User: The target is a DinB-like domain-containing protein from Streptomyces.

Target sequence: MGLIEFLRARLDEDRAVAEAAPAGPWKAAPGDDEGTWRVLGGFSTHERFNSATDTREITTRREEVAGPGLGAGGVRSEGAAVHMARHDPERVLAAVDAQRRILDEFVTSLTQRDKENDETFGLTDWNFEPTALPLLRLLALPYADHPDYQDEWRP

Starting minibinder: NKQSKKEKEKDKKKLKELIKRFKELKKIAKVAQKEGAPLEKLLYIAQQIGEAVDLMQAVHKRLKQ

This is the structural model for those sequences.
Amino acid sequence: MGLIEFLRARLDEDRAVAEAAPAGPWKAAPGDDEGTWRVLGGFSTHERFNSATDTREITTRREEVAGPGLGAGGVRSEGAAVHMARHDPERVLAAVDAQRRILDEFVTSLTQRDKENDETFGLTDWNFEPTALPLLRLLALPYADHPDYQDEWRP
Amino acid sequence: NKQSKKEKEKDKKKLKELIKRFKELKKIAKVAQKEGAPLEKLLYIAQQIGEAVDLMQAVHKRLKQ
């Protein structure tokens, strides 16, 4: 598996995970128990019938992404709750989109330019991409623990 | 607009110098990557390679008219 192909796969996987998560913005909030925390998601609209007034009511509340639910406890670390909330799906999707555009639009153009130049002048390629490869290796660092990651990609 | 013989000879010499520099830059980049040089150094070398490519292409186009 080549480095560009590897990166595309990892970014597509991150996109899928973020798209499956409860919508943001996420927010850290105090839990029910003292010294505990929770992560709240975006607002959801709920409709119910109020039999006392014979009307339909619309309520809006944040859904709990992480926390005690109906039980006791919750997120035990304020830092964990804040970190989770800061990295909500919308932020992750924006980062994935930016990295995907760098990969597909900018890096690919550079490698094609260099290849065409080498061909024009009959230059021997050292099996080496001197312009784009440093950037590609940095983009791949977050995925260095993945089973398909090759140790030679490490910067 | 066609170049004179003197202008073509000057461009041929320049192209030889550019190709030599380009080969040296690629060698430097390969060593720097293998040794784990800082990102700033790798990007600077990549910038120098890009400038060399632009110049080589410009000179080549003039000579080929």

All structures and outcomes here are computed, and none has been checked by experiment.

The first round changes the binder's A to R at position 29, V to I at 53 and H to Q at 60. On the target, A29 touches F128, V53 touches R113 and N117, and H60 touches T120 and F121. Keep or toss?

Model: Toss; predicted binding is far worse. No reliable bound arrangement emerges, so there are no new contacts to read and no single mutation to blame.

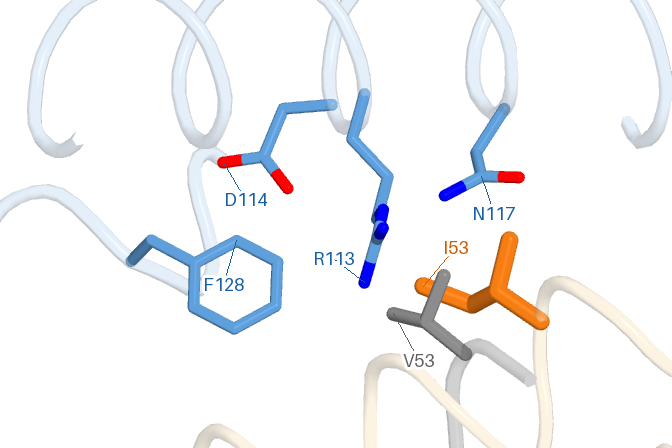
V to I at position 53 near target R113, N117 and F128, with the old side chain gray, the new one orange and target residues blue. The close-ups each come from a single predicted structure, whose polar contacts are dashed; some don't hold up in repeat predictions, and the text doesn't count them.

User: Next come Q to N at position 33, G to F at 50 and V to N at 53. Q33 rests on target F128, G50 grazes R113, and V53 meets R113 and N117. How does recognition change?

Model: Predicted recognition improves greatly, and this becomes the parent, the design that later mutations build on. N33 contacts the target's L133 and hydrogen-bonds with P130 and R137. F50 lies against L110, R113, F128 and T131, while N53 hydrogen-bonds to R113 and N117 and touches F128. Filling the space beside glycine and pairing polar groups probably both help, though their shares are unknown.

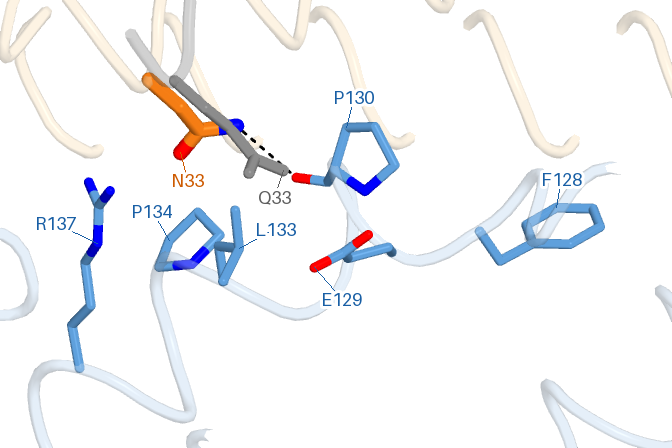
Q to N at position 33, with target F128, P130, L133 and R137.

User: Would A to L at position 29, L to F at 39 and K to E at 41 be a step backward? A29 now touches target P130, L39 touches L138, and K41 has no steady partner.

Model: No, a predicted step forward, and all three carry into the new parent. L29 meets the target's T131, F39 spreads over P134, R137, L138 and P155, and E41 stays unengaged. The binder's K26 also gains hydrogen bonds to T131 and the backbone of W126 and N127. Broader nonpolar coverage may contribute.

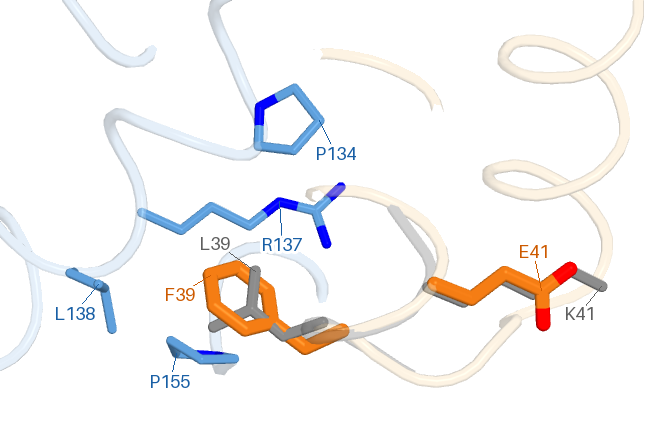
L to F at position 39 and K to E at 41, with the old binder overlaid on the new pose, near target P134, R137, L138 and P155.

User: How do K to V at position 26, L to I at 43 and D to E at 54 compare with the parent? K26 has those hydrogen bonds, L43 touches target P134 and L135, and D54 forms a salt bridge with R113.

Model: Predicted affinity falls far short. E54 keeps the salt bridge, but V26 only touches the target's W126, and I43 has no stable contact. Both branch close to the backbone and may lack the necessary reach.

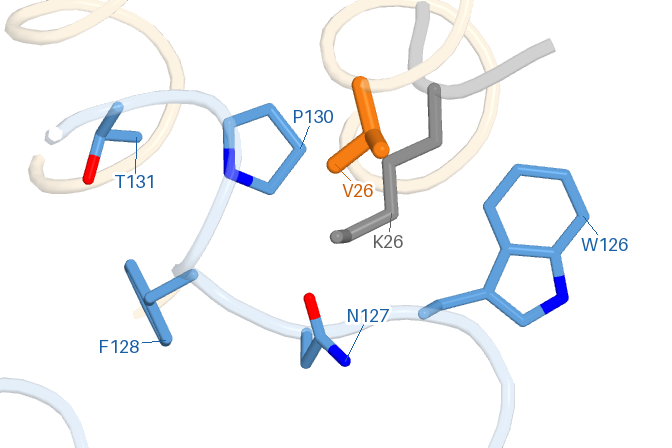
K to V at position 26, with target W126, N127 and T131.

User: Keep or toss L to A at position 43, I to H at 49 and N to I at 53? L43 covers target P134 and L135, I49 touches F128 and T131, and N53 bonds to R113 and N117.

Model: Toss; modelled binding worsens sharply. A43 hardly reaches the target's P134, H49 trades F128 for a hydrogen bond to D114, and I53 touches D114 and N117 without hydrogen bonding. The new bond seemingly cannot offset the lost packing and polar pairing.

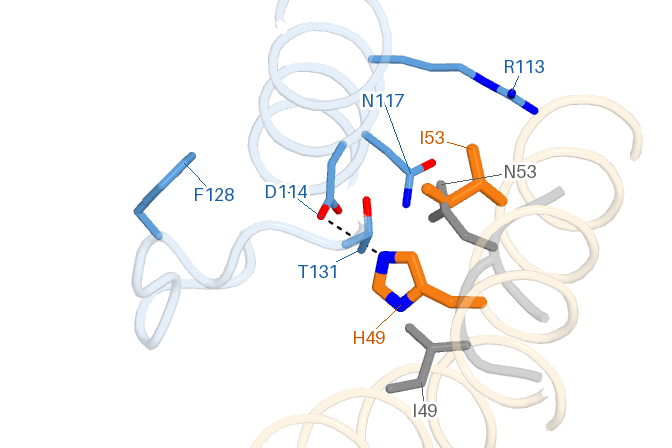
N to I at position 53 and I to H at 49, with target R113, D114, N117 and F128.

User: What happens to recognition with K to M at position 23, K to R at 26 and L to W at 42? Both lysines touch target W126, K26 adds its hydrogen bonds, and L42 rests on P134.

Model: Predicted recognition suffers badly. M23 only brushes the target's L123, and R26 touches W126 without the hydrogen bonds. W42 contacts L133 and P134 and bonds to the P130 backbone, but the binder's F39 and L43 lose contacts. The bulkier side chains may unsettle the fit.

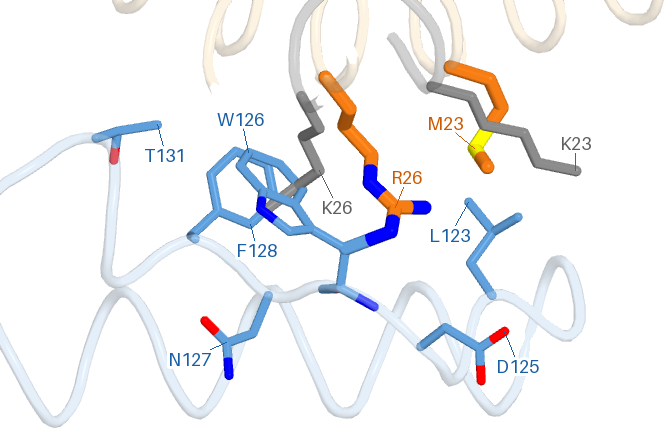
K to R at position 26 and K to M at 23, with target L123, W126, N127 and T131.

User: Would F to Y at position 50 be a step backward? F50 sits against target L110, R113, F128 and T131.

Model: Yes, predicted binding worsens. Y50 keeps those neighbors and adds a hydrogen bond to T131, yet the binder's K23 leaves target W126, and K26 loses its backbone bonds to W126 and N127. Accommodating the hydroxyl may shift the binder against that loop.

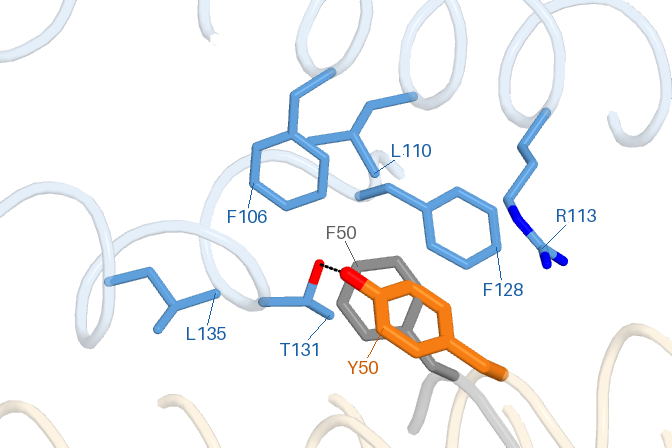
F to Y at position 50, with target L110, R113, F128 and T131.

User: How does Q to W at position 57 compare? Q57 hydrogen-bonds to target N117 and touches F121.

Model: It closely matches the parent in predicted affinity, so Q57 stays. W57 preserves both contacts and adds the target's E116 and T120, while the binder's I19 loses F121. Extra bulk apparently buys little here.

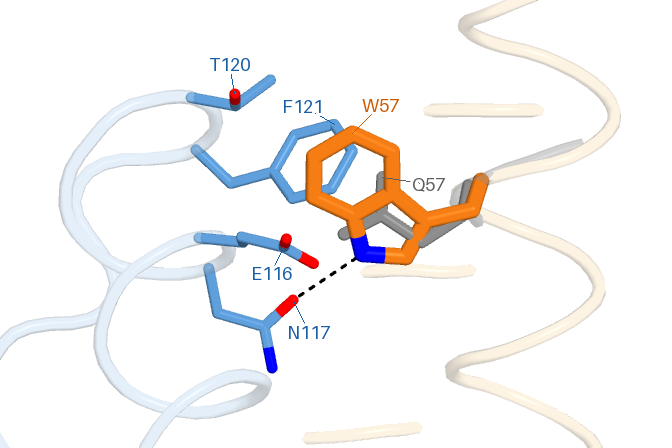
Q to W at position 57, with target E116, N117, T120 and F121.

User: N33 hydrogen-bonds to target R137. Keep or toss N to V at position 33?

Model: Toss; computed binding worsens. V33 touches the target's L133, but its side chain cannot hydrogen-bond. The binder's K23 and K26 also loosen their hold on the W126 loop. Asparagine's polar link probably helps position the first helix.

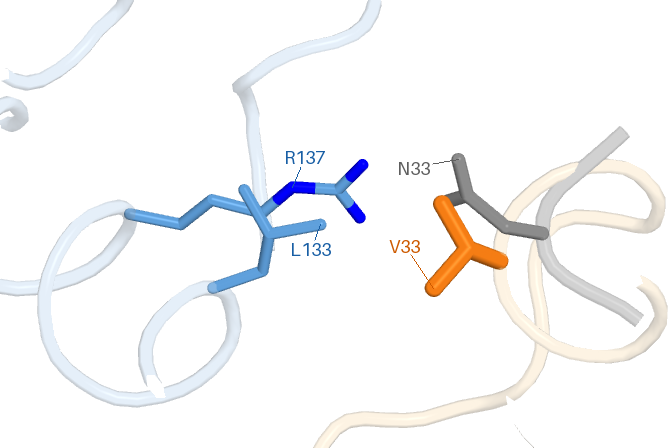
N to V at position 33, with target L133 and R137.

User: How do N to T at position 33, A to R at 46 and D to R at 54 affect recognition? N33 bonds to target R137, A46 touches T131, and D54 pairs with R113.

Model: Predicted recognition suffers severely, with no trustworthy placement of the binder. Arginine might crowd the space at 46 or repel the target's R113 from 54, but these remain guesses.

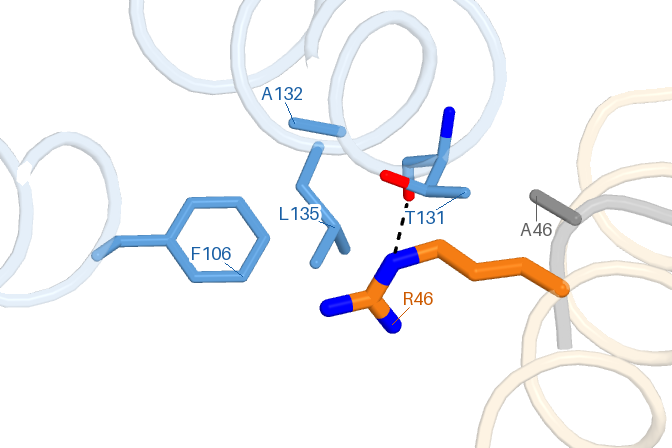
A to R at position 46, with target F106, T131 and L135.

User: Would F to L at position 39, F to M at 50 and Q to R at 57 set the binder back? F39 covers target P134, R137, L138 and P155; F50 meets L110, R113, F128 and T131; Q57 meets N117 and F121.

Model: Yes, binding is expected to worsen. L39 loses the target's R137, and M50 loses L110. R57 gives up both old contacts for a salt bridge with E116, but lies near the like-charged R113. Repulsion and thinner packing at 50 are plausible causes.

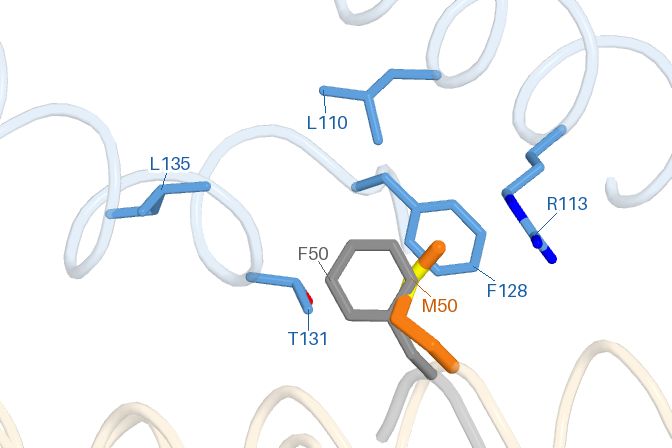
F to M at position 50, with target L110, R113, F128 and T131.

User: How do K to F at position 26, F to H at 50 and Q to H at 57 compare? K26 bonds to target W126, N127 and T131, while F50 and Q57 have the contacts just described.

Model: Predicted affinity is about level, and the parent stays. F26 lies against the same three target residues. H50 loses L110 but hydrogen-bonds to R113 and T131 and still touches F128. H57 keeps N117 and F121, adding E116 and T120. Ring packing may replace lysine's bonds, although gains and losses could be cancelling.

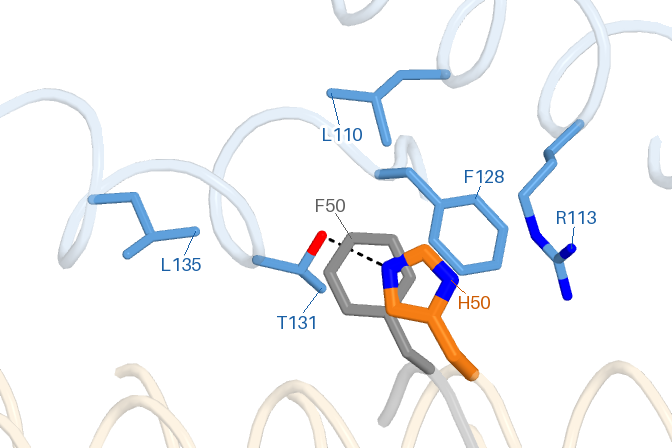
F to H at position 50, with target L110, R113, F128 and T131.

User: Keep or toss F to L at position 22, L to V at 43 and F to K at 50? F22 touches target L123 and F128, L43 touches P134 and L135, and F50 sits between L110, R113, F128 and T131.

Model: Toss; predicted binding is far worse, and the model finds no convincing complex. Shrinking two nonpolar contacts while placing a positive charge near the target's R113 could explain it.

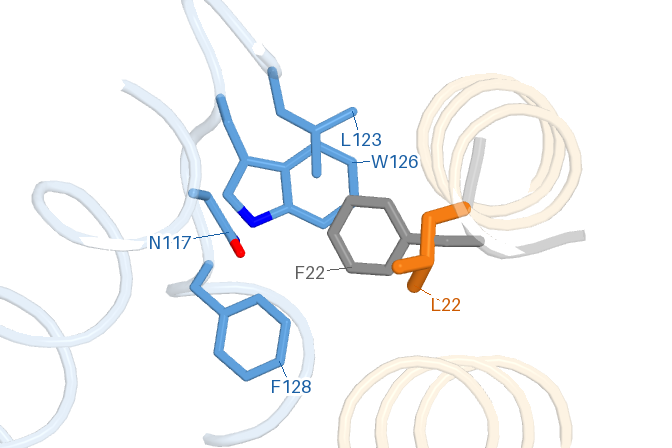
F to L at position 22, with target L123, W126 and F128.

User: K27 only skims target W126. What does K to E at position 27 do to recognition?

Model: Predicted recognition looks essentially the same, and K27 stays. E27 makes equally faint contact, suggesting that charge matters little at this peripheral position.

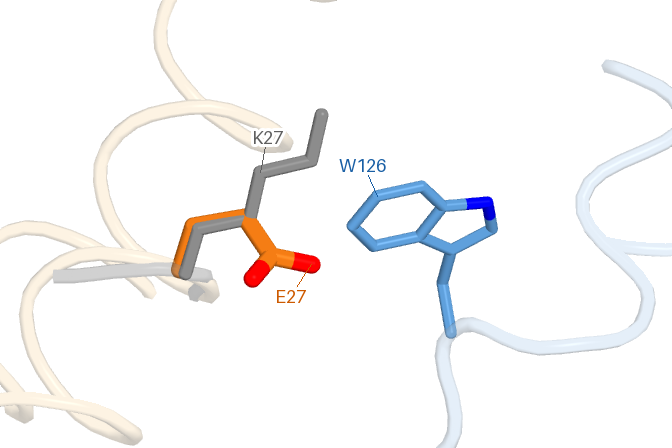
K to E at position 27, with target W126.

User: Would L to E at position 42 be a step backward? L42 rests on target P134.

Model: Yes, modelled binding worsens. E42 keeps P134 and gains a salt bridge with the target's R137, but the binder's K23 and K26 lose contacts with the W126 loop. The ion pair may not repay the cost of taking a charge out of water beside proline.

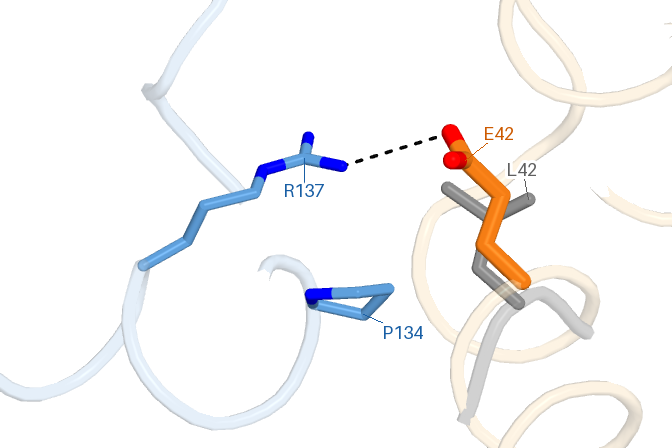
L to E at position 42, with target P134 and R137.

User: How does F to I at position 39 compare? F39 touches target P134, R137, L138 and P155.

Model: It outperforms the parent in predicted affinity and replaces it. I39 retains the target's P134, L138 and P155 and drops R137. Its compact shape may suit this nonpolar patch, but the contacts alone do not explain the gain.

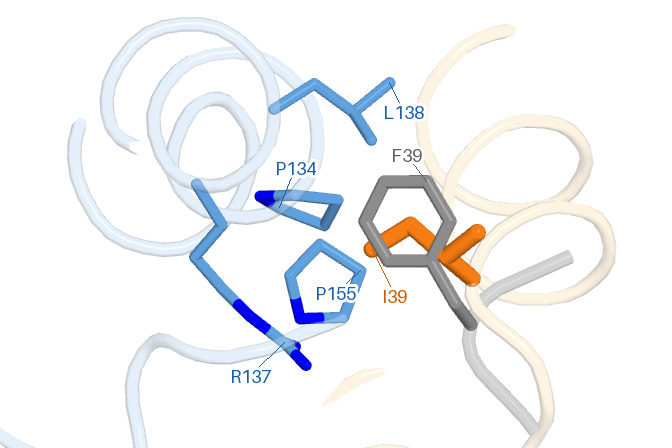
F to I at position 39, with target P134, R137, L138 and P155.

User: Which design is best overall, and what does this target want?

Model: That last parent is best, with a confidently modelled interface and far better predicted binding than the start. It carries L29, N33, I39, E41, F50 and N53.

Final sequence: NKQSKKEKEKDKKKLKELIKRFKELKKILKVANKEGAPIEELLYIAQQIFEANDLMQAVHKRLKQ

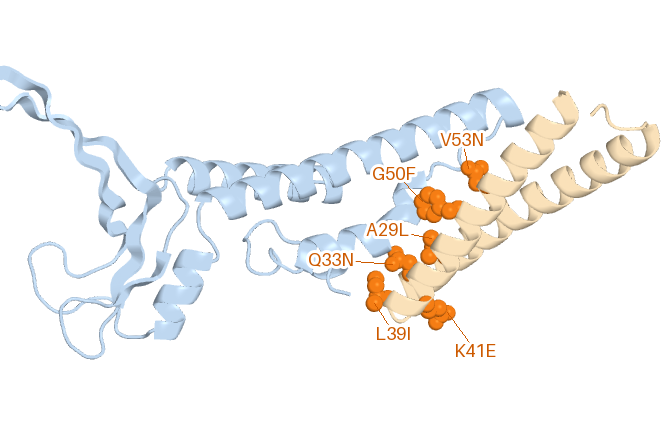
The final complex, with the target pale blue, the binder pale orange and side chains that differ from the start as orange spheres.

The predictions favor a broad nonpolar face on the binder: F50 against target L110, R113, F128 and T131, F22 and I49 on F128, and small A46 beside T131. Binder I39, L42 and L43 cover the patch around target P134, while L15, I19, M56 and H60 surround F121.

They also favor well-placed polar partners: binder N33 for target R137, N53 for R113 and N117, acidic D54 for R113, and K26 for the W126 loop. Position 27 tolerates charge reversal, 57 accepts a hydrogen-bonding ring, and rings at 26, 50 and 57 together break even.

They disfavor tyrosine at 50, valine at 33 and glutamate at 42. Replacing L43 or adding positive charge near target R113 also looks risky, though that evidence comes only from combined mutations. An added hydrogen bond or salt bridge is no guarantee of better predicted binding.